# Binding site notes: a helical minibinder on bacterial asparaginase

The most distinctive residue of this site was an arginine in one of the target's exposed strands. Its positive charge sat between acidic and apolar neighbors, so a binder had to answer it without crowding it with more positive charge. The target was asparaginase from bacteria, an enzyme that breaks down asparagine and is used in treating leukemia.

Target sequence: MRNIELITTGGTIEKTYDDFTGSLSNRGSIVRRMLARLKLPETQVRVMELMSKDSLDLTDDDRGRIVRVVRAASELADAVVLLHGTDTLQDTGERLRRDLADISVPIILTGAMRPFEMKRSDALQNLTEALLAAAILAPGVYFVGHGQVLPFPGVVKDRSRGTFVRESDRRG

Starting binder sequence: MAMSDEEIRRVVDELVDEALRKVDDPERRRAYAKKLKKVGFVLLKNRVEYAAAMGRFDRDDLVYQLRDRIRRLYEKLERRAR

Predicted complex (target, then binder):
Amino acid sequence: MRNIELITTGGTIEKTYDDFTGSLSNRGSIVRRMLARLKLPETQVRVMELMSKDSLDLTDDDRGRIVRVVRAASELADAVVLLHGTDTLQDTGERLRRDLADISVPIILTGAMRPFEMKRSDALQNLTEALLAAAILAPGVYFVGHGQVLPFPGVVKDRSRGTFVRESDRRG
Amino acid sequence: MAMSDEEIRRVVDELVDEALRKVDDPERRRAYAKKLKKVGFVLLKNRVEYAAAMGRFDRDDLVYQLRDRIRRLYEKLERRAR
């Protein structure tokens, strides 16, 4: 049985149409609804809600809290998956790579460009890919999503492509 | 407002003692307790802060979830020791 801690911080991957009606108590519910659609026979996923912020609103203190909680979760889990808004995901990933060089499990960041309930959403895709990658990746910090596994350091959001890329691959 | 650091520490200590109640070796118990308390405090403190910020603080639920995670860490430490 593989134990994964799934840490949530906010961002589009967690949004629902209920976000517009003020049903704030259901953020964890959308992540659990996504998990309920997945067949994960050898995996136990525990959801840990850490914060609910747009990634553009994250402070240095917030990223420090993320580092501390990810380190703690890595002690009890076989992998950590961090759901994060895409706009500053690269900043958190670089911080984790810098501060957690001695971790013994994979730490995987992912997010979504479109919320789960919207047509052509990437939310379920990216969550699914992250959970699969958690079973096979060596210890390290990664972005996983859109059919990619990108190790930190050197991962950046490419807004023109609507995805993440390796910094070295952004050359024109 | 929801829980002071002292109350958080007290809850963590209680859950750690519960998880280690059948550990006979004093040195092993002490080593495990140190790790469990450190991890437990980080997890509970951050969950309390989130729950308070969201106006949805439920002490019993937070303690229930922490108990489960402390048990998981203990089981992982036991597997490593073998």

That arginine was the target's Arg46. Near it lay Glu5 and Met48 on strands, the Leu50 to Ser52 loop, and a helix carrying Arg65, Val69, Ala72, Glu75 and Leu76. The 82-residue binder covered this surface with its helices 2 and 3. Nothing here was measured: the complexes were modelled, and each verdict on binding was computed from those models. Each mutant was compared with the working design, meaning the best version so far.

## The target helix at Ala72 and Glu75

The first mutant combined Val42Glu and Leu73Arg. Applied to the starting binder, the pair was predicted to be strongly detrimental to binding the target. Val42, on binder helix 2, had packed against the target's Arg68, Val69 and Ala72, while Leu73, on helix 3, had rested on Glu75 and Leu76. The model gave no trustworthy placement for either new side chain. A charged glutamate was probably a poor replacement for valine beside Val69 and Ala72, but the two mutations were not separated here. The starting binder stayed the working design.

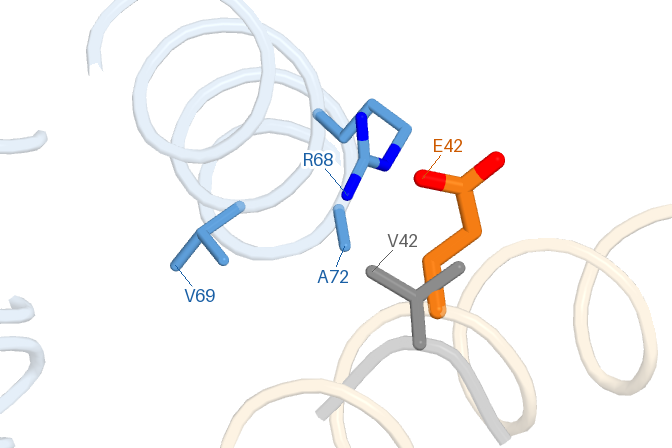
Close-up of Val42Glu, with the old side chain in gray, the new one in orange and the target's Arg68, Val69 and Ala72 in blue. Each close-up shows one of several predicted models, with close polar atoms joined by dashes; a bond that most other predictions lack is treated as absent in the text.

The next mutant carried Met54Glu and Leu73Arg. Following these changes, binding to the target was predicted to be essentially unaltered. Position 54, on helix 2, had no steady target contact before or after. Arg73 kept the packing on the target's Glu75 and Leu76 and added a salt bridge and a backbone hydrogen bond at Glu75. Meanwhile, the binder's Lys35 lost its own salt bridge to Glu75. One positive charge may simply have taken over from another. The working design was kept.

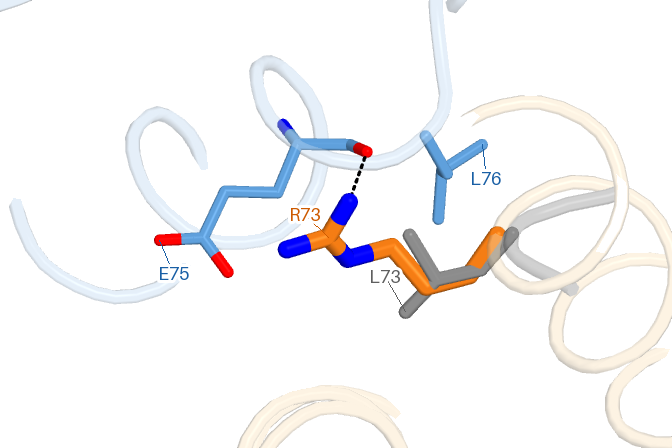
Close-up of Leu73Arg in the mutant that also carried Met54Glu, with the target's Glu75 and Leu76.

Val42Leu and Arg69Lys were evaluated together for their effect on binding to the target, and the predicted call was strongly unfavorable. Val42 had filled the patch at Arg68, Val69 and Ala72. Arg69, on helix 3, had done more: it formed a salt bridge with the target's Glu5, hydrogen bonded to the backbone of Val47, and packed on Arg46, Met48 and Leu76. Neither replacement was placed reliably. Lysine kept the positive charge but not arginine's broad head group, which may have mattered, though the leucine could have contributed too. The working design did not change.

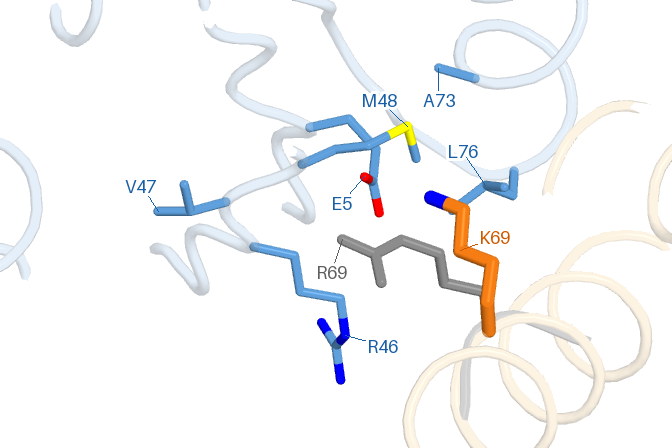
Close-up of Arg69Lys laid onto the earlier design's pose, with the target's Glu5, Arg46, Val47, Met48, Ala73 and Leu76.

Leu73Arg was then made alone. Binding-wise, this variant was predicted to be severely impaired. Arg73 itself looked well engaged, packing on the target's Glu75 and Leu76 and hydrogen bonding to the backbone of Glu75. The losses appeared at its neighbor: the binder's Arg69 gave up its packing on Glu5 and Met48 and its hydrogen bond to the backbone of Val47. That disturbance may have outweighed the local gain, but the contacts do not fully explain so large a drop. The mutation was not carried forward.

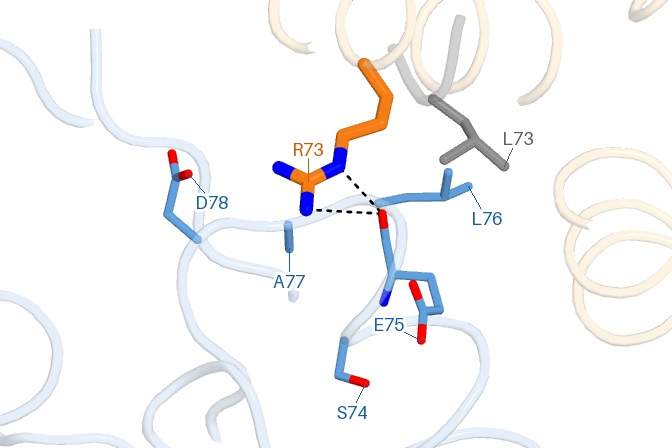
Close-up of Leu73Arg made alone, with the target's Ser74, Glu75, Leu76, Ala77 and Asp78.

Arg69Lys returned, this time with Leu73Gln. Applied to this binder, the pair was predicted to be strongly detrimental to binding the target. The old Arg69 had spanned Glu5, Arg46 and Met48, and the old Leu73 had covered Glu75 and Leu76. Neither lysine nor glutamine could be located with confidence. Glutamine is polar but uncharged, so it offered Glu75 no opposite charge, a possible weakness that this pairing could not isolate. The working design remained the starting binder.

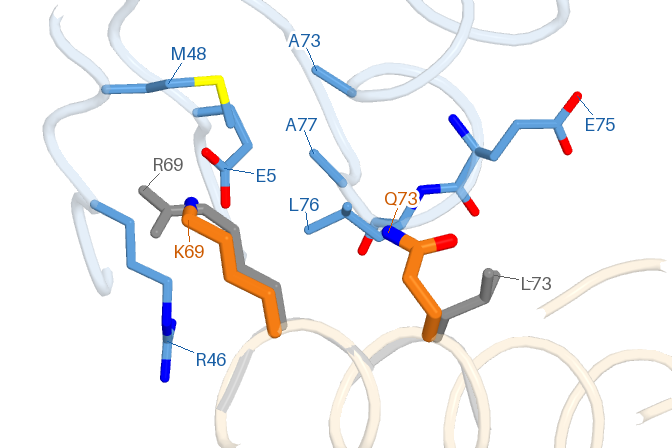
Close-up of Arg69Lys and Leu73Gln laid onto the earlier design's pose, with the target's Glu5, Arg46, Met48, Ala73, Glu75, Leu76 and Ala77.

## The strand and loop from Met48 to Ser52

The next mutant paired Arg47Met with Leu73Arg. Following these mutations, binding to the target was predicted to be enhanced. On helix 2, Arg47 had hydrogen bonded to the backbone of the target's Glu49, whereas Met47 packed on Met48. Arg73 again hydrogen bonded to the backbone of Glu75 and packed on Leu76. Since Leu73Arg alone had fared badly, the gain depended on Met47 being present, plausibly because one apolar side chain suited another. Arg47Met was never tested without Arg73. Both mutations were carried forward, giving a new working design.

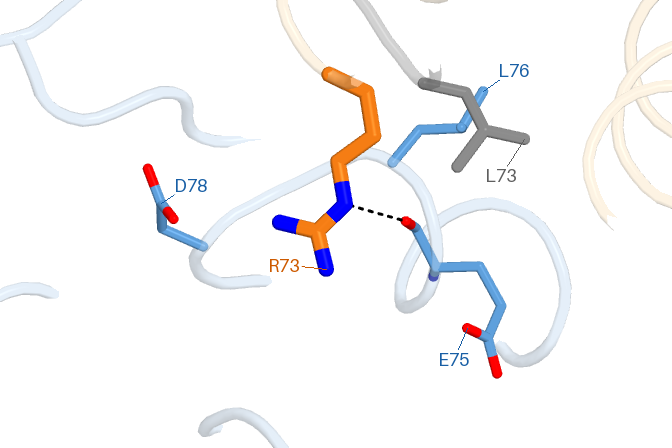
Close-up of Leu73Arg in the mutant that also carried Arg47Met, with the target's Glu75, Leu76 and Asp78.

Leu43Pro and Glu49Tyr, both on helix 2, were evaluated together for their effect on binding to the target, and the predicted call was strongly unfavorable. Leu43 had packed on the target's Met48 and Ala72, while Glu49 had only a marginal contact with Arg65. Neither new residue had a dependable position in the model. Proline tends to break helices, so it was the likelier source of trouble, although the tyrosine was not ruled out. The pair was dropped.

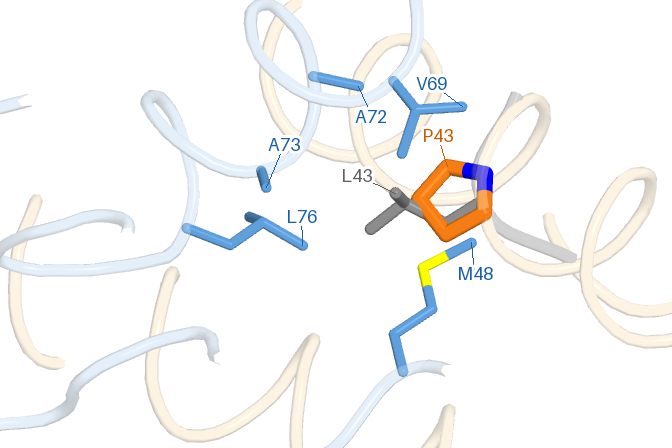
Close-up of Leu43Pro laid onto the earlier design's pose, with the target's Met48, Val69, Ala72, Ala73 and Leu76.

Asn46Ala was tested alone. Binding-wise, the variant was predicted to be about unchanged. Asn46, one turn along helix 2 from Leu43, had packed on the target's Leu50, Arg65 and Val69 and hydrogen bonded to Arg65. Alanine kept only light contact with Met48, Leu50 and Val69. The polar contact with Arg65 therefore seemed to add little that the prediction rewarded. With no clear gain, asparagine stayed in the working design.

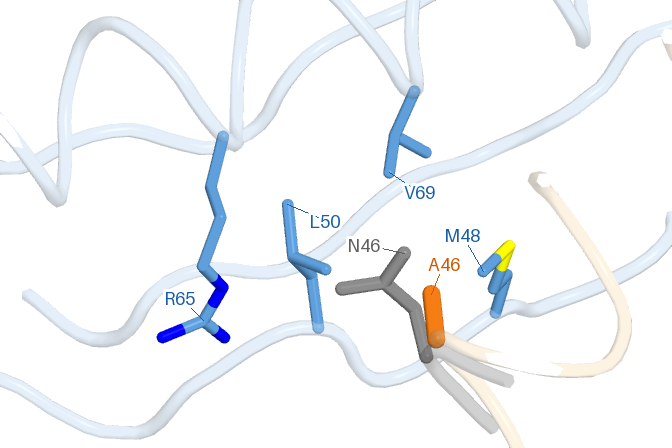
Close-up of Asn46Ala, with the target's Met48, Leu50, Arg65 and Val69.

Tyr50Leu was combined with Arg56Tyr. Applied to this binder, the pair was predicted to be strongly detrimental to binding the target. Tyr50, on helix 2, had laid its ring across Glu49, Leu50, Met51 and Ser52 of the target. Arg56, in a binder loop, had formed a salt bridge with Glu49. The model could not settle either replacement. Together they removed an aromatic ring and a positive charge from the same area, and either loss could have hurt. The working design was unchanged.

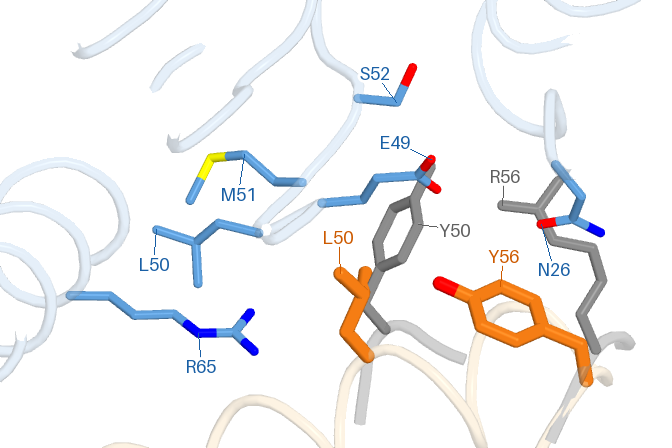
Close-up of Tyr50Leu and Arg56Tyr, with the target's Asn26, Glu49, Leu50, Met51, Ser52 and Arg65.

Tyr50Thr and Arg73Ala came next. Following these mutations, binding to the target was predicted to be reduced, plainly though not drastically. Thr50 hydrogen bonded to Arg65 and to the backbone of Glu49 and Leu50, but no longer packed on Met51 or Ser52. Ala73 still touched Leu76 and lost the hydrogen bond to the backbone of Glu75. The smaller side chains probably covered less of the target, and the new hydrogen bonds did not make up for it. The share owed to each mutation is unknown, and neither was kept.

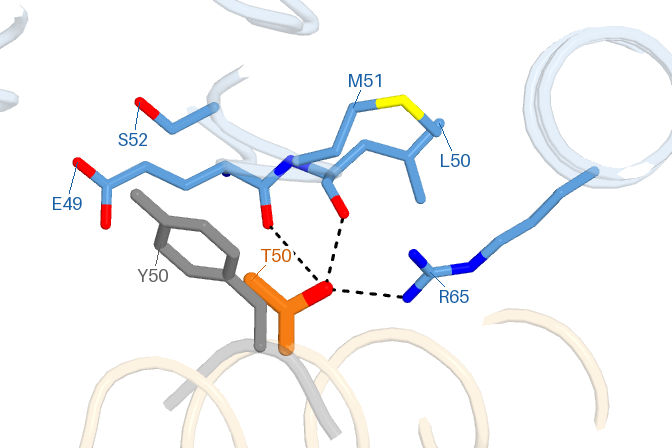
Close-up of Tyr50Thr, with the target's Glu49, Leu50, Met51, Ser52 and Arg65.

Tyr50Met was joined by Arg69Leu. The two were evaluated for their effect on binding to the target, and the predicted call was strongly unfavorable. Tyr50 had covered the loop from Leu50 to Ser52, and Arg69 had paired with Glu5 and hydrogen bonded to the backbone of Val47. Both new side chains were left without a believable position. Leucine carries no charge to offer Glu5, a likely part of the problem, but methionine at position 50 could not be cleared. The working design stood.

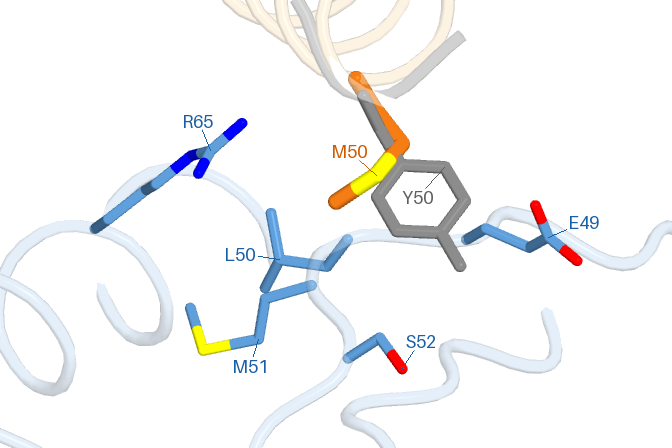
Close-up of Tyr50Met, with the target's Glu49, Leu50, Met51, Ser52 and Arg65.

## Helix 3 over Glu5, and helix 2 over Ala72

Gln65Met and Arg69Pro were both placed on helix 3. Binding-wise, the variant was predicted to be severely impaired. Gln65 had made only faint contact with the target's Val47, so it had little to lose. Arg69 had held the salt bridge to Glu5. Neither substitute was modelled with confidence. Proline both removed the charge and threatened the helix, which makes it the likelier cause, though the pair was not split. Neither mutation went forward.

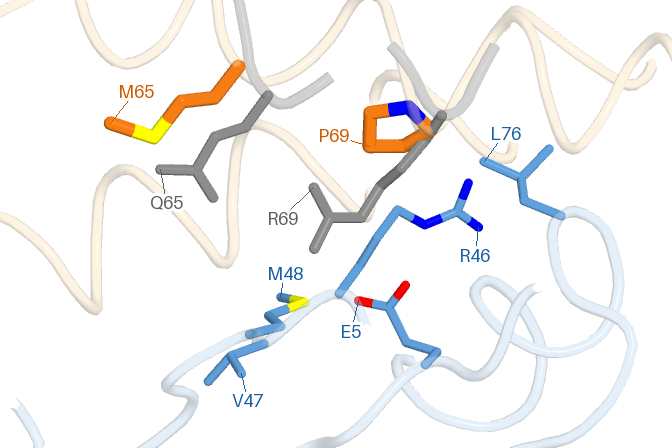
Close-up of Gln65Met and Arg69Pro laid onto the earlier design's pose, with the target's Glu5, Arg46, Val47, Met48 and Leu76.

Val39Ala was made on its own, on helix 2. Applied to this binder, it was predicted to be beneficial for binding the target. Val39 had packed on Ala72, Glu75 and Leu76, and the smaller Ala39 still touched all three. Elsewhere, the binder's Leu43 gained packing on Ala73, and Lys76 gained a hydrogen bond to the backbone of Met1, while Lys35 lost its salt bridge with Glu75. A smaller side chain may have let the helices sit together more comfortably, though the contacts alone do not prove it. Ala39 joined Met47 and Arg73 in the working design.

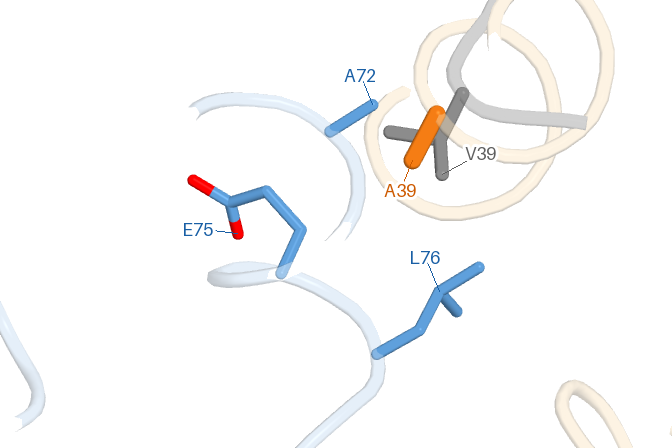
Close-up of Val39Ala, with the target's Ala72, Glu75 and Leu76.

Arg69Glu was also tested alone. Following this mutation, binding to the target was predicted to be greatly reduced. Arg69 had formed a salt bridge with Glu5 and packed on Arg46, despite sharing that residue's positive charge. The glutamate had no credible placement. Reversing the charge put a negative group where the target's Glu5 had been paired with a positive one, and repulsion there is the simplest inference. Arginine was retained.

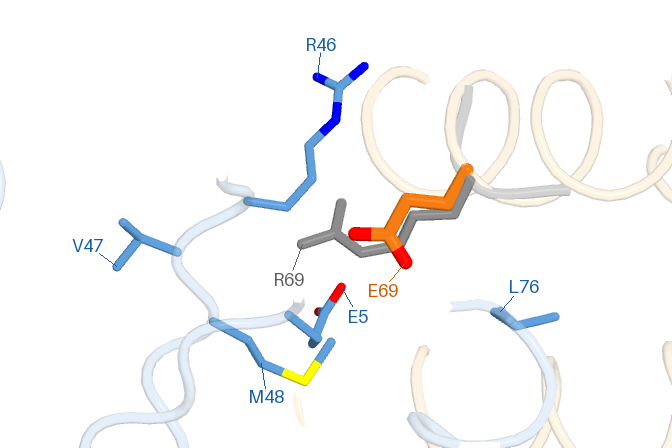
Close-up of Arg69Glu, with the target's Glu5, Arg46, Val47, Met48 and Leu76.

## The strand edge at Gln44 and Arg46

Arg72Thr, near the end of helix 3, was evaluated for its effect on binding to the target, and the predicted call was neutral. Arg72 had packed on and hydrogen bonded to the target's Gln44. Thr72 hydrogen bonded to Arg46 instead, and the binder's Asp68 gained a salt bridge with Arg46. One set of polar contacts seems to have replaced another of similar worth. The working design kept its arginine.

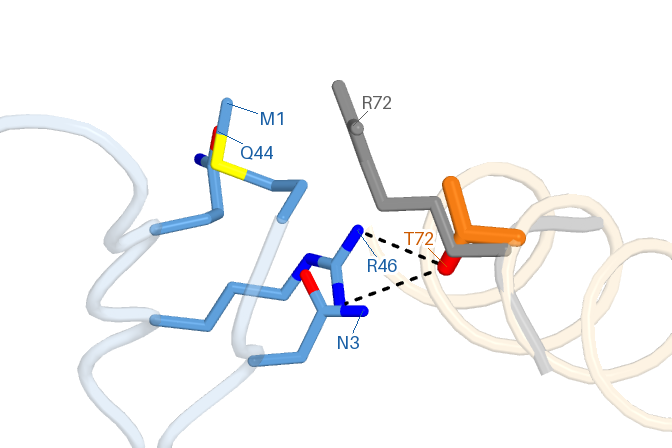
Close-up of Arg72Thr, with the target's Met1, Asn3, Gln44 and Arg46.

Leu36Phe was combined with Arg72Asp. Binding-wise, the variant was predicted to be about unchanged. On helix 2, Leu36 had just grazed the target's Leu76, and the larger Phe36 packed on it properly. Asp72 gave up the Gln44 contacts and formed a salt bridge with Arg46, as its opposite charge would suggest. Leu43, however, lost its packing on Leu76, so the phenylalanine may partly have replaced an existing contact. Neither mutation was adopted.

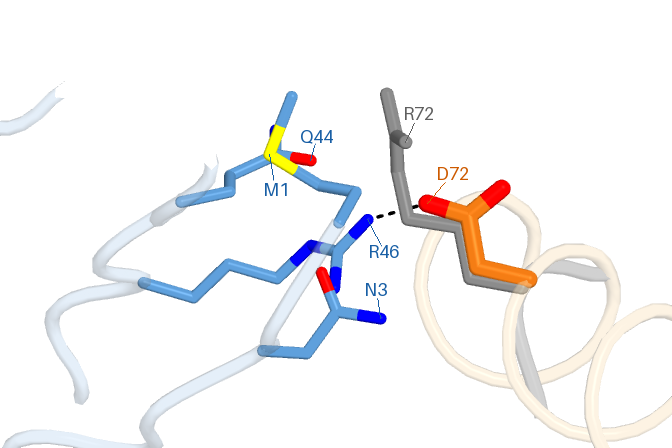
Close-up of Arg72Asp in the mutant that also carried Leu36Phe, with the target's Met1, Asn3, Gln44 and Arg46.

Arg72Asp was then examined alone. Applied to this binder, it was predicted to be neutral for binding the target. Asp72 again formed a salt bridge with Arg46 in place of the contacts with Gln44. Asp68 also paired with Arg46, and Arg69 regained its hydrogen bond to the backbone of Val47. With Asp68 already able to reach Arg46, a second acidic side chain may have been largely redundant. Arg72 stayed.

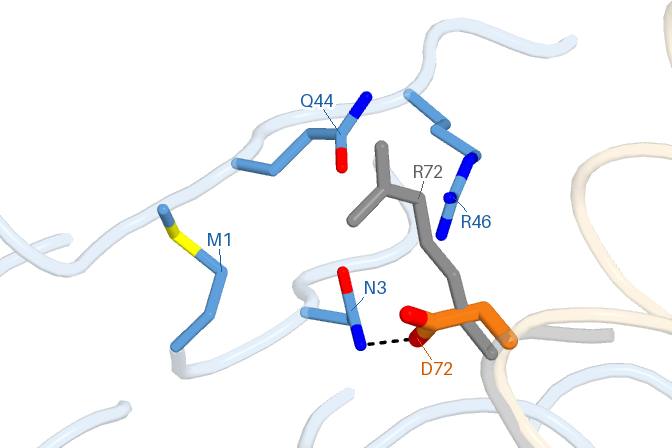
Close-up of Arg72Asp made alone, with the target's Met1, Asn3, Gln44 and Arg46.

## The final interface and what this target wants

The overall best was the working design carrying Val39Ala, Arg47Met and Leu73Arg, predicted to bind far better than the starting binder.

Final binder sequence: MAMSDEEIRRVVDELVDEALRKVDDPERRRAYAKKLKKAGFVLLKNMVEYAAAMGRFDRDDLVYQLRDRIRRRYEKLERRAR

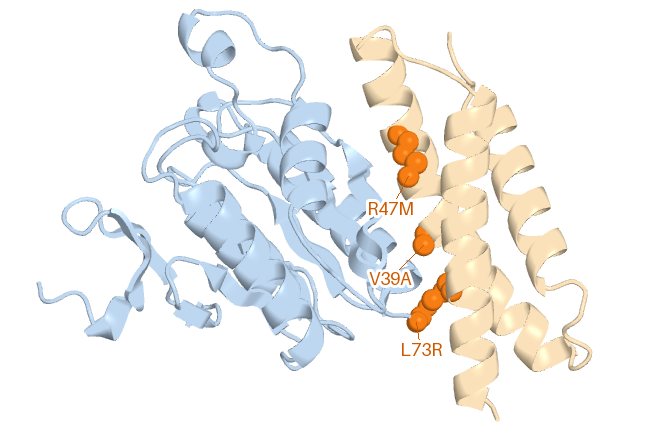
The whole final complex, with the target in pale blue, the binder in pale orange and the side chains that differ from the start as orange spheres.

The predictions favored an arginine at binder position 69, facing Glu5 and Arg46. Glutamate there failed badly on its own, and lysine, leucine and proline failed in company with other mutations. Tyrosine was favored at position 50, where a broad aromatic side chain covered the Leu50 loop. Leucine, threonine and methionine all did worse there, though never tested alone.

Against the target helix, a small residue suited position 39, beside Ala72. Position 73 favored arginine near Glu75, but only in the right setting: alone it was predicted to hurt, and with Met47 it helped. An apolar residue at 47 matched Met48. Val42 and Leu43 supplied apolar packing around Ala72, and the mutants that changed them fared badly, always with a second mutation present.

Positions 46 and 72 were tolerant: alanine at 46, and threonine or aspartate at 72, left the prediction about level. An added hydrogen bond or salt bridge was therefore no guarantee of a better design. The predictions advise against negative charge opposite Glu5, and suggest caution with proline in the interface helices and with charge in the apolar patch at Val69 and Ala72.